# A nanobody against an ANTAR domain-containing protein

The binder covers a helical surface of its target, an ANTAR domain-containing protein from Alphaproteobacteria. Leucines, isoleucines and alanines form a hydrophobic patch there, bordered by polar and charged side chains. Every structure and binding outcome here is computed, and none comes from measurement.

Target sequence: MVDGLRKDRVKPILETTISRYRAFARLKAELEEARSQLEERKLLDRAKLILMKARNIDEQTAYGLIRRTAMNEKKRLVEIAQSIITAAELLR

Starting nanobody: QVQLQESGGGLVQAGGSLRLSCAASAAILRFEVTGWYRQAPGKERAAAAAAISEPLSLAADSVKGRFTISRDNAKNTVYLQMNSLKPEDTAVYYCAARDSPYYSGFYWGQGTQVTVSS

Here is the predicted structure of the unmutated complex.
């Protein structure tokens, strides 16, 4: 009997510890995703405002330009938004 | 290292037009922003126009509606079309590019003189 009682205690403890680690990892991933989405929304909103002012266009048209540019250049919306912000800072 | 070379400057009468060209030694799609700066006598260098892509560009208020930036990705060339030129547009014009975040850098050309006479 190679410590059947010990094996029984070790296995539940390990499974509980692994389960808590996985839950924590999922929460961290969810938190990081929410932070990333918020940051991307901030950049996109700022880029839209820059275009709306610079081109005398409404928000829908500004967003359409950003989306079309992202599709044409095979980049993410946040990359185009950042580039618009950078360009505006250079022009300031 | 990326090199930018301007051409197309010269003397033009007020109300006239010029087209500047900037040839890049790297694919311009790599750049986060490409643009044109100018430095008038006794003044600091200031940005005139910047492009993110073919349809997406910004211009300084002082040249808005008169200057149009464009690019030809196949030729790795950025253009500045300058219309309705004024004597205050007299400056050395520099092509500039902000590299992508991966390469990190900001590159300048040597400049081309534009002189607008009355």
């Amino acid at each position: 009997m190679v410590d059947g009682l010990r094996k029984d205690r070790v296995k539940p403890i390990l499974e509980t510890t692994i389960s808590r680690y996985r839950a924590f990892a999922r929460l961290k991933a969810e938190l990081e995703e929410a932070r990333s989405q918020l940051e991307e929304r901030k950049l996109l909103d700022r880029a839209k405002l820059i275009l709306m002012k610079a081109r005398n266009i409404d928000e829908q048209t500004a967003y359409g330009l950003i989306r079309r540019t992202a599709m044409n250049e095979k980049k993410r919306l946040v990359e185009i938004a950042q580039s618009i912000i950078t360009a505006a800072e250079l022009l300031r | 290292q990326v090199q930018l070379q301007e051409s197309g400057g010269g003397l033009v009468q007020a109300g006239g037009s010029l087209r500047l060209s900037c040839a890049a030694s790297a694919a311009i799609l790599r750049f986060e922003v490409t643009g044109w700066y100018r430095q008038a006598p006794g003044k600091e260098r200031a940005a005139a126009a910047a492009a993110i892509s073919e349809p997406l560009s910004l211009a300084a208020d002082s040249v808005k509606g008169r200057f149009t930036i464009s690019r030809d990705n196949a030729k790795n060339t950025v253009y500045l079309q300058m219309n309705s030129l004024k004597p205050e547009d007299t400056a050395v014009y520099y092509c500039a590019a902000r590299d992508s975040p991966y390469y990190s850098g900001f590159y300048w050309g040597q400049g081309t003189q534009v002189t607008v006479s009355s």

Numbering runs sequentially along each chain rather than following an antibody scheme. Substitutions are always in the binder, and each variant is built on and compared with the template, the best design so far.

## CDR2 and the helical face

Q: Binder S53 only grazes target T69 and E73. Tell me if S53L compromises predicted binding.

A: Yes, predicted binding is compromised, and no reliable pose emerges. A hydrophobic leucine may suit this polar edge less well than a small serine.

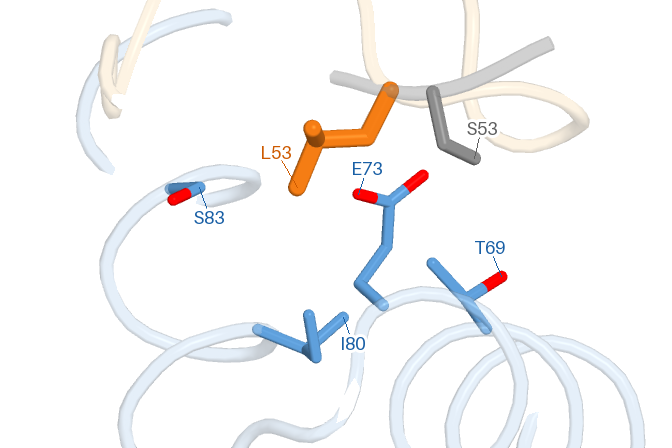
S53L is shown near target T69, E73, I80 and S83, with the old side chain gray, the new one orange and target residues blue. Each close-up shows one of several predicted models, with close polar atoms joined by dashes; a bond that most other predictions lack is treated as absent in the text.

Q: Binder S53 grazes target T69 and E73, L56 packs against target L51, T69 and I84, and A59 brushes target L91. Is S53R with L56Y and A59L an upgrade?

A: No, it is a large predicted downgrade, with no dependable pose. All three side chains grow, so crowding is plausible, but none can be singled out.

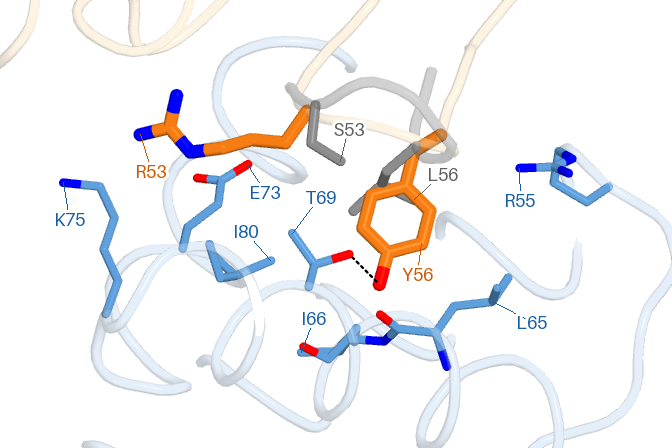
L56Y and S53R are shown near target R55, L65, T69 and E73.

Q: Binder L56 rests on target L51, T69 and I84. I'm curious whether L56R alone leaves the target bound more firmly than the template does.

A: No, less firmly in the prediction, and the placement is uncertain. Arginine probably pays a price for bringing charge into a largely hydrophobic pocket.

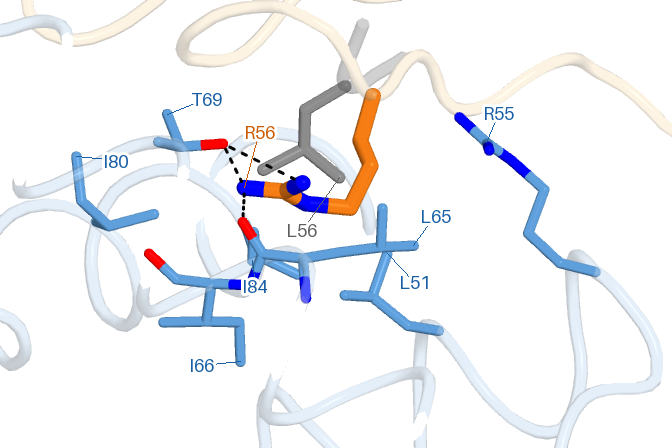
L56R is shown among target L51, R55, T69 and I84.

Q: Binder A50 lies against target A87 and L91. Does A50P strengthen the binder's hold?

A: No, predicted binding gets weaker, and no clear pose forms. Proline restricts the backbone and lacks an amide hydrogen, which may distort the strand leading into CDR2.

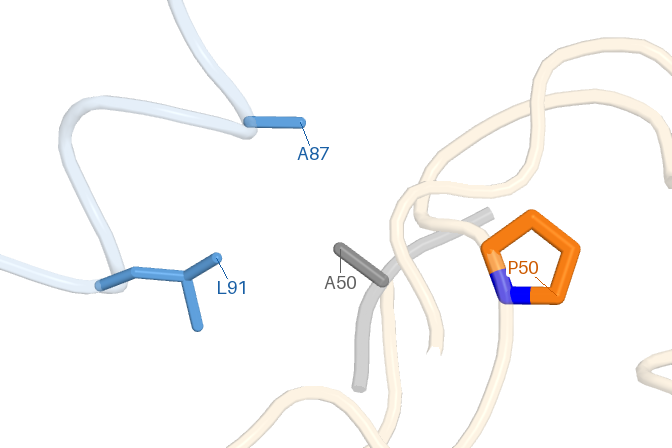
A50P is shown beside target A87 and L91.

Q: Binder L58 nestles among target I50, A87, A88 and L91. Consider L58Y. Does it raise, lower or preserve binding?

A: It lowers predicted binding and leaves the pose unresolved. Tyrosine's hydroxyl may be hard to accommodate among these nonpolar side chains.

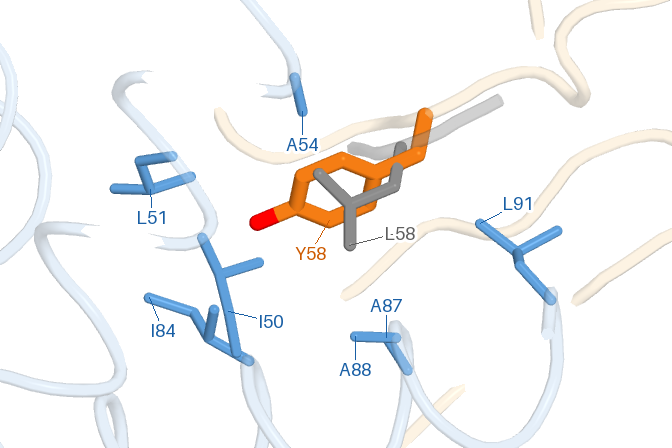
L58Y is shown among target I50, A87, A88 and L91.

Q: Binder L56 contacts target L51, T69 and I84, L58 contacts target I50, A87, A88 and L91, and A59 brushes target L91. Is it correct that the variant with L56F, L58I and A59I outperforms the template?

A: No, it is predicted to underperform and has no trustworthy pose. All three positions stay hydrophobic, which suggests that shape matters too.

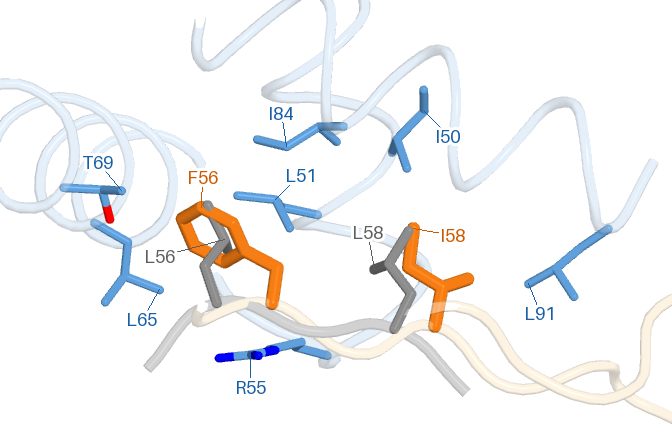
L56F and L58I are shown near target I50, L51, I84 and L91.

Q: Binder L56 still sits against target L51, T69 and I84. Tell me if L56Y by itself compromises binding.

A: Yes, modelled binding suffers, again without a reliable pose. Together with the arginine and phenylalanine variants, this suggests that the pocket prefers a compact aliphatic side chain. The template is still the starting design.

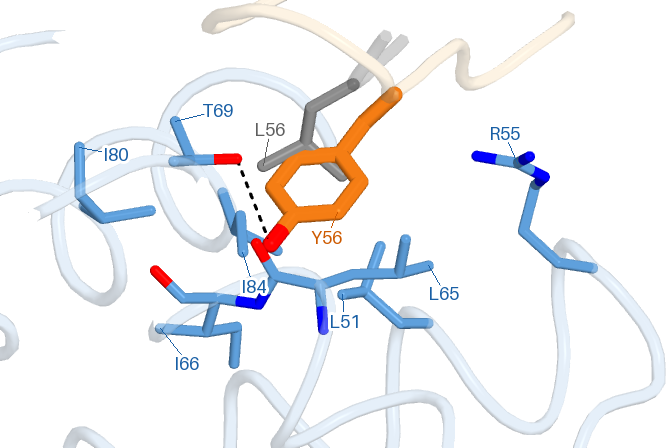
L56Y is shown among target L51, L65, T69 and I84.

## CDR1 and CDR2 side by side

Q: Binder V33, in CDR1, packs against target S83, T86, A87 and L90. Is V33I an upgrade?

A: No, the prediction makes it more of a sidegrade, and it is not kept. I33 packs only against target T86, binder E32 moves its hydrogen bond from target T86 to S83, and binder A50 loses target A87. The extra carbon seems to rearrange the contacts without improving them.

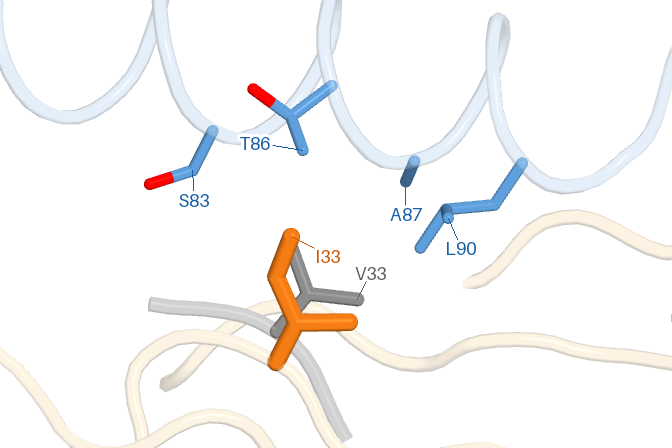
V33I is shown beside target S83, T86, A87 and L90.

Q: Binder S57 makes only glancing contact with target R55. I'd appreciate your insight: does S57G leave the target bound more firmly?

A: Yes, more firmly in the model, and this variant becomes the template. G57 still only grazes target R55, but binder L29 now packs against target E73. Glycine's backbone freedom may help the loops settle, though the local contacts do not explain the gain.

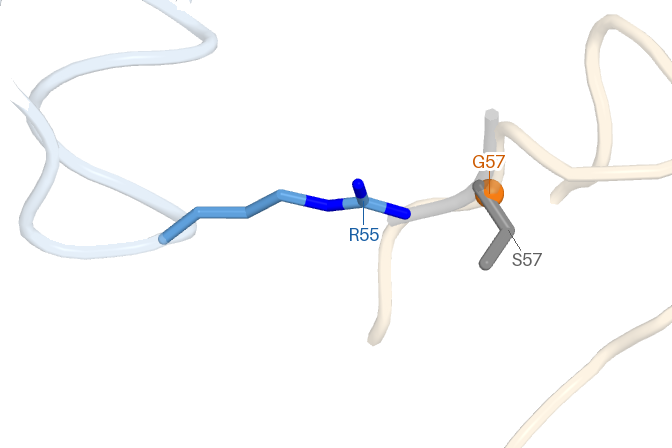
S57G is shown beside target R55.

Q: Binder I52 packs against target S83, I84 and A87, G57 grazes target R55, and L58 lies on target A87, A88 and L91. Do I52P, G57D and L58F together strengthen the hold?

A: No, predicted binding stays roughly where it was, so the template stands. D57 forms a salt bridge and a backbone hydrogen bond with target R55, and F58 spreads over target I50, L51, A54, I84, A87 and L91. P52, however, loses target A87. At target E73, a hydrogen bond from binder S53 replaces a salt bridge from binder R71. Gains and losses may cancel, but position 58 can apparently hold a nonpolar ring in this setting.

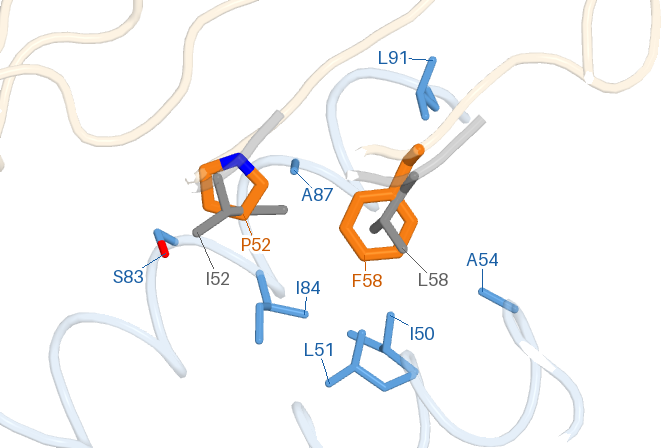
L58F and I52P are shown near target I50, L51, I84, A87 and L91.

Q: In this template, binder L56 packs against target L51 and I84. Consider L56I. Does it raise, lower or preserve binding?

A: It raises predicted binding and is carried forward. I56 keeps both partners and adds target L65, although binder I52 loses target A87. Isoleucine is the same size as leucine but branches closer to the backbone, which likely fits this pocket better.

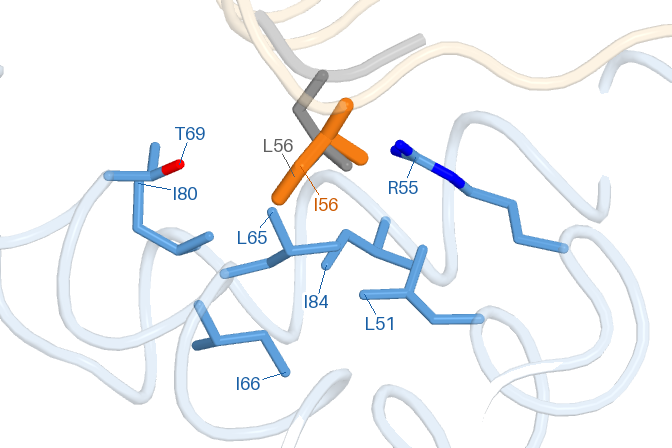
L56I is shown among target L51, L65 and I84.

Q: Binder L29 leans on target E73, E32 packs against target S83 and hydrogen-bonds to target T86, and A50 contacts target A87 and L91. Is it correct that the variant with L29V, E32L and A50S outperforms the template?

A: No, it is predicted to underperform by a wide margin. V29 only brushes target K75, L32 only brushes target S83, and binder S53 stops packing against target T69. S50 keeps its packing and adds a hydrogen bond to the backbone of target A87. The lost CDR1 contacts are a plausible cause, but no substitution is tested alone.

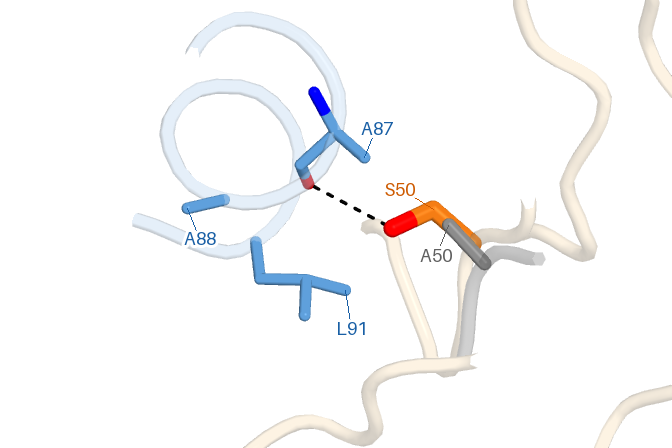
A50S is shown beside target A87, A88 and L91.

## CDR3 and its neighbouring loops

Q: Binder S53 now hydrogen-bonds to target T69, L58 packs against target A87, A88 and L91, and F106 rests on target L90. Tell me if S53V with L58Q and F106M compromises binding.

A: Yes, severely in the prediction, with no dependable pose. Valine removes a hydroxyl, glutamine brings polarity to the hydrophobic patch, and methionine replaces a flat ring. Any of these could contribute.

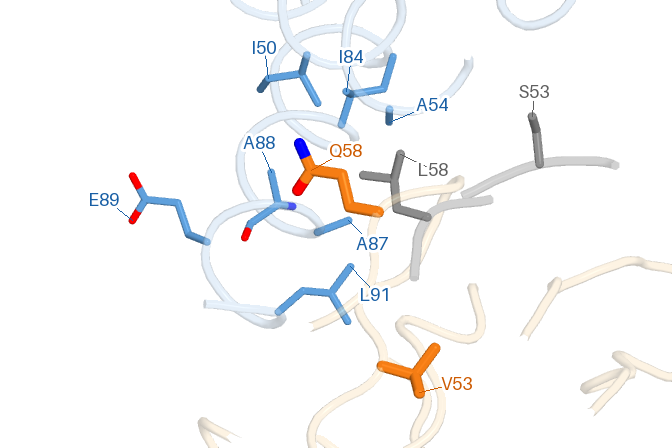
The variant with L58Q and S53V is laid onto the earlier design's pose, near target I50, A87, A88 and L91.

Q: Binder R98, in CDR3, makes only light contact with target T86 and L90. Is R98F an upgrade?

A: No, it is a steep predicted downgrade, and the pose is unresolved. Such faint contacts do not explain the loss. A long, charged side chain may help CDR3 keep its shape.

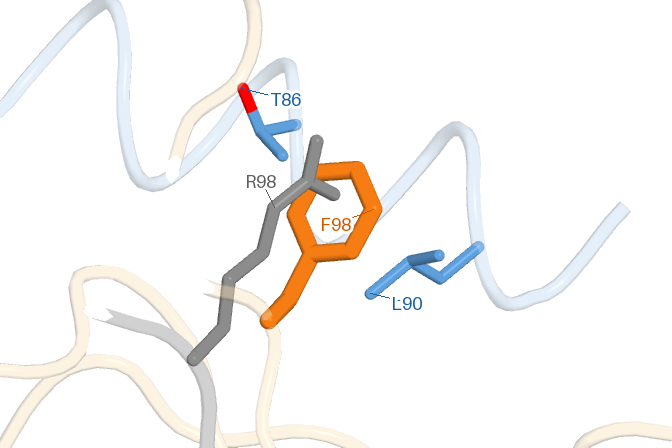
R98F is shown beside target T86 and L90.

Q: Binder I52 packs against target S83 and I84, and L58 against target A87, A88 and L91. Binder P55 touches target L65 and has a backbone hydrogen bond with target R55. I'm curious whether I52L, P55L and L58D together bind the target more firmly.

A: No, far less firmly in the model, with no clear pose. Burying aspartate's charge in the hydrophobic patch is a likely penalty, although the other two substitutions may add to it.

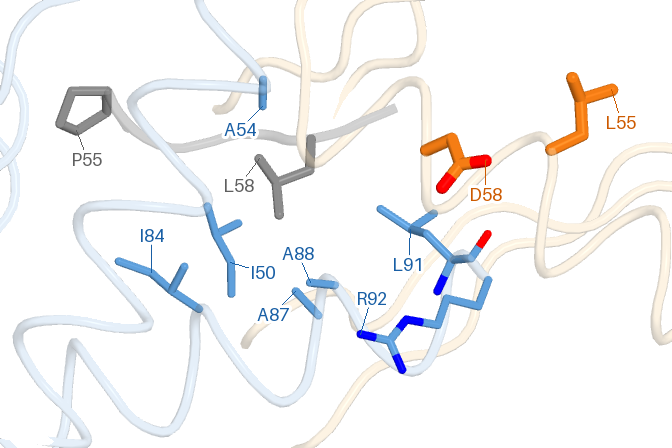
The variant with L58D and P55L is laid onto the earlier design's pose, near target I50, A87, A88 and L91.

Q: Binder V33 now only grazes target S83, T86 and L90. Binder P55 touches target L65 and has a backbone hydrogen bond with target R55, while P101 has no steady partner. Do V33I, P55D and P101A together strengthen the hold?

A: Yes, predicted binding strengthens, and all three enter the template. I33 packs against target T86, A87 and L90, and binder E32 gains a hydrogen bond to target S83. D55 keeps the backbone bond but loses target L65, and A101 has no steady contact. Better CDR1 packing may help, yet V33I alone made little difference earlier, so the credit belongs to the set.

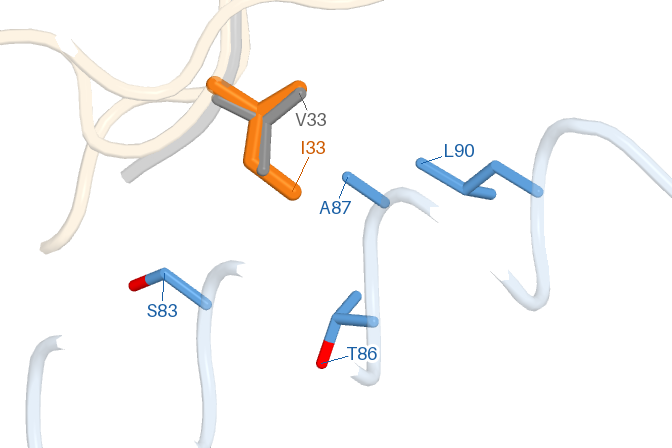
V33I is shown beside target S83, T86, A87 and L90.

Q: Binder R98 now brushes only target T86. Consider R98K. Does it raise, lower or preserve binding?

A: It preserves predicted binding and is not adopted. K98 brushes the same residue. Unlike phenylalanine, lysine retains the positive charge and flexibility, which may be what this position needs.

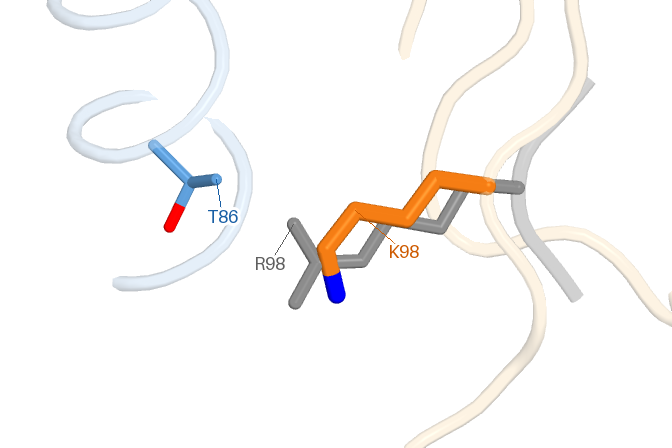
R98K is shown beside target T86.

Q: Binder S53 hydrogen-bonds to target T69, L58 packs against target I50, A87, A88 and L91, and R98 brushes target T86. Is it correct that the variant with S53F, L58V and R98K outperforms the template?

A: No, it underperforms in the prediction. F53 packs against target T69, E73, K75 and I80 but cannot make serine's hydrogen bond, and the shorter V58 reaches only target A54 and L91. Binder D55 trades its backbone bond with target R55 for a hydrogen bond to target N72. Since R98K alone is neutral, the CDR2 substitutions probably cause the loss, despite new packing by binder I52 and I56.

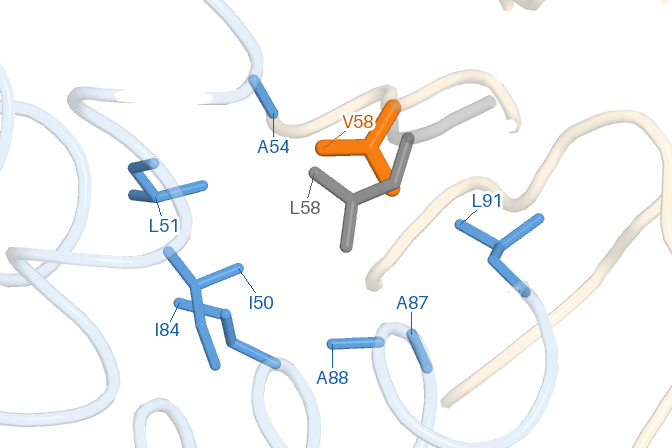
L58V is shown among target I50, A54, A87, A88 and L91.

Q: Binder I52 lies against target S83 and I84. Tell me if I52V compromises binding.

A: No, predicted binding is intact, though no better, so the template keeps isoleucine. V52 holds both contacts, suggesting that the extra carbon contributes little.

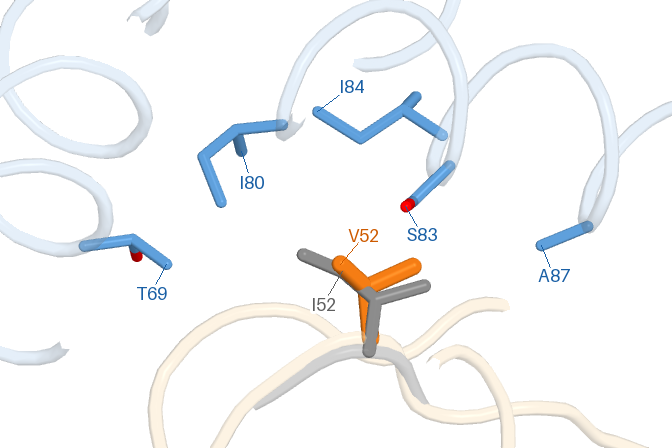
I52V is shown beside target S83, I84 and A87.

## The whole interface

The best design carries V33I, P55D, L56I, S57G and P101A. Its interface is modelled with confidence, and it is predicted to bind far better than the starting nanobody.

Final sequence: QVQLQESGGGLVQAGGSLRLSCAASAAILRFEITGWYRQAPGKERAAAAAAISEDIGLAADSVKGRFTISRDNAKNTVYLQMNSLKPEDTAVYYCAARDSAYYSGFYWGQGTQVTVSS

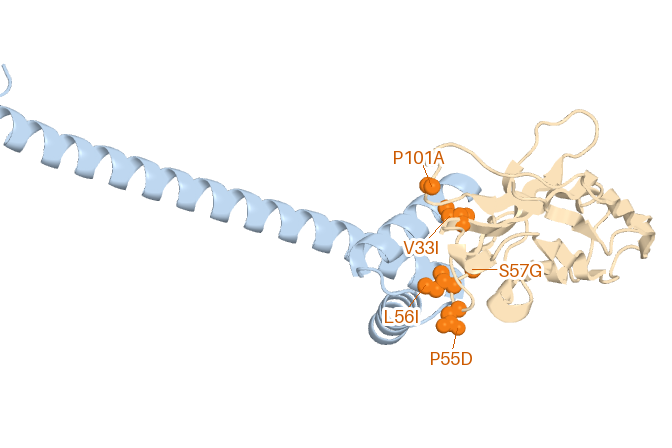
The final complex shows the target in pale blue and the binder in pale orange, with side chains that differ from the start as orange spheres.

The predictions favor closely fitted hydrophobic side chains at the centre. Binder I56 suits the pocket of target L51, L65 and I84, while binder L58 covers target I50, A87, A88 and L91. Binder position 52 accepts isoleucine or valine against target S83 and I84. Binder I33 and F106 meet target L90, and the small binder A47 and A50 flank target L91.

At the rim, the favored design uses hydrogen bonds from binder E32 to target S83, binder S53 to target T69, and binder K64 to the backbone of target K53, plus a backbone bond between binder D55 and target R55. Glycine is preferred over serine at binder position 57, and arginine or lysine serves at 98.

The predictions argue against arginine or tyrosine at binder position 56, tyrosine at 58, proline at 50, leucine at 53 and phenylalanine at 98. Glutamine, aspartate and valine at 58 also look unfavorable, though that evidence comes only from combined substitutions.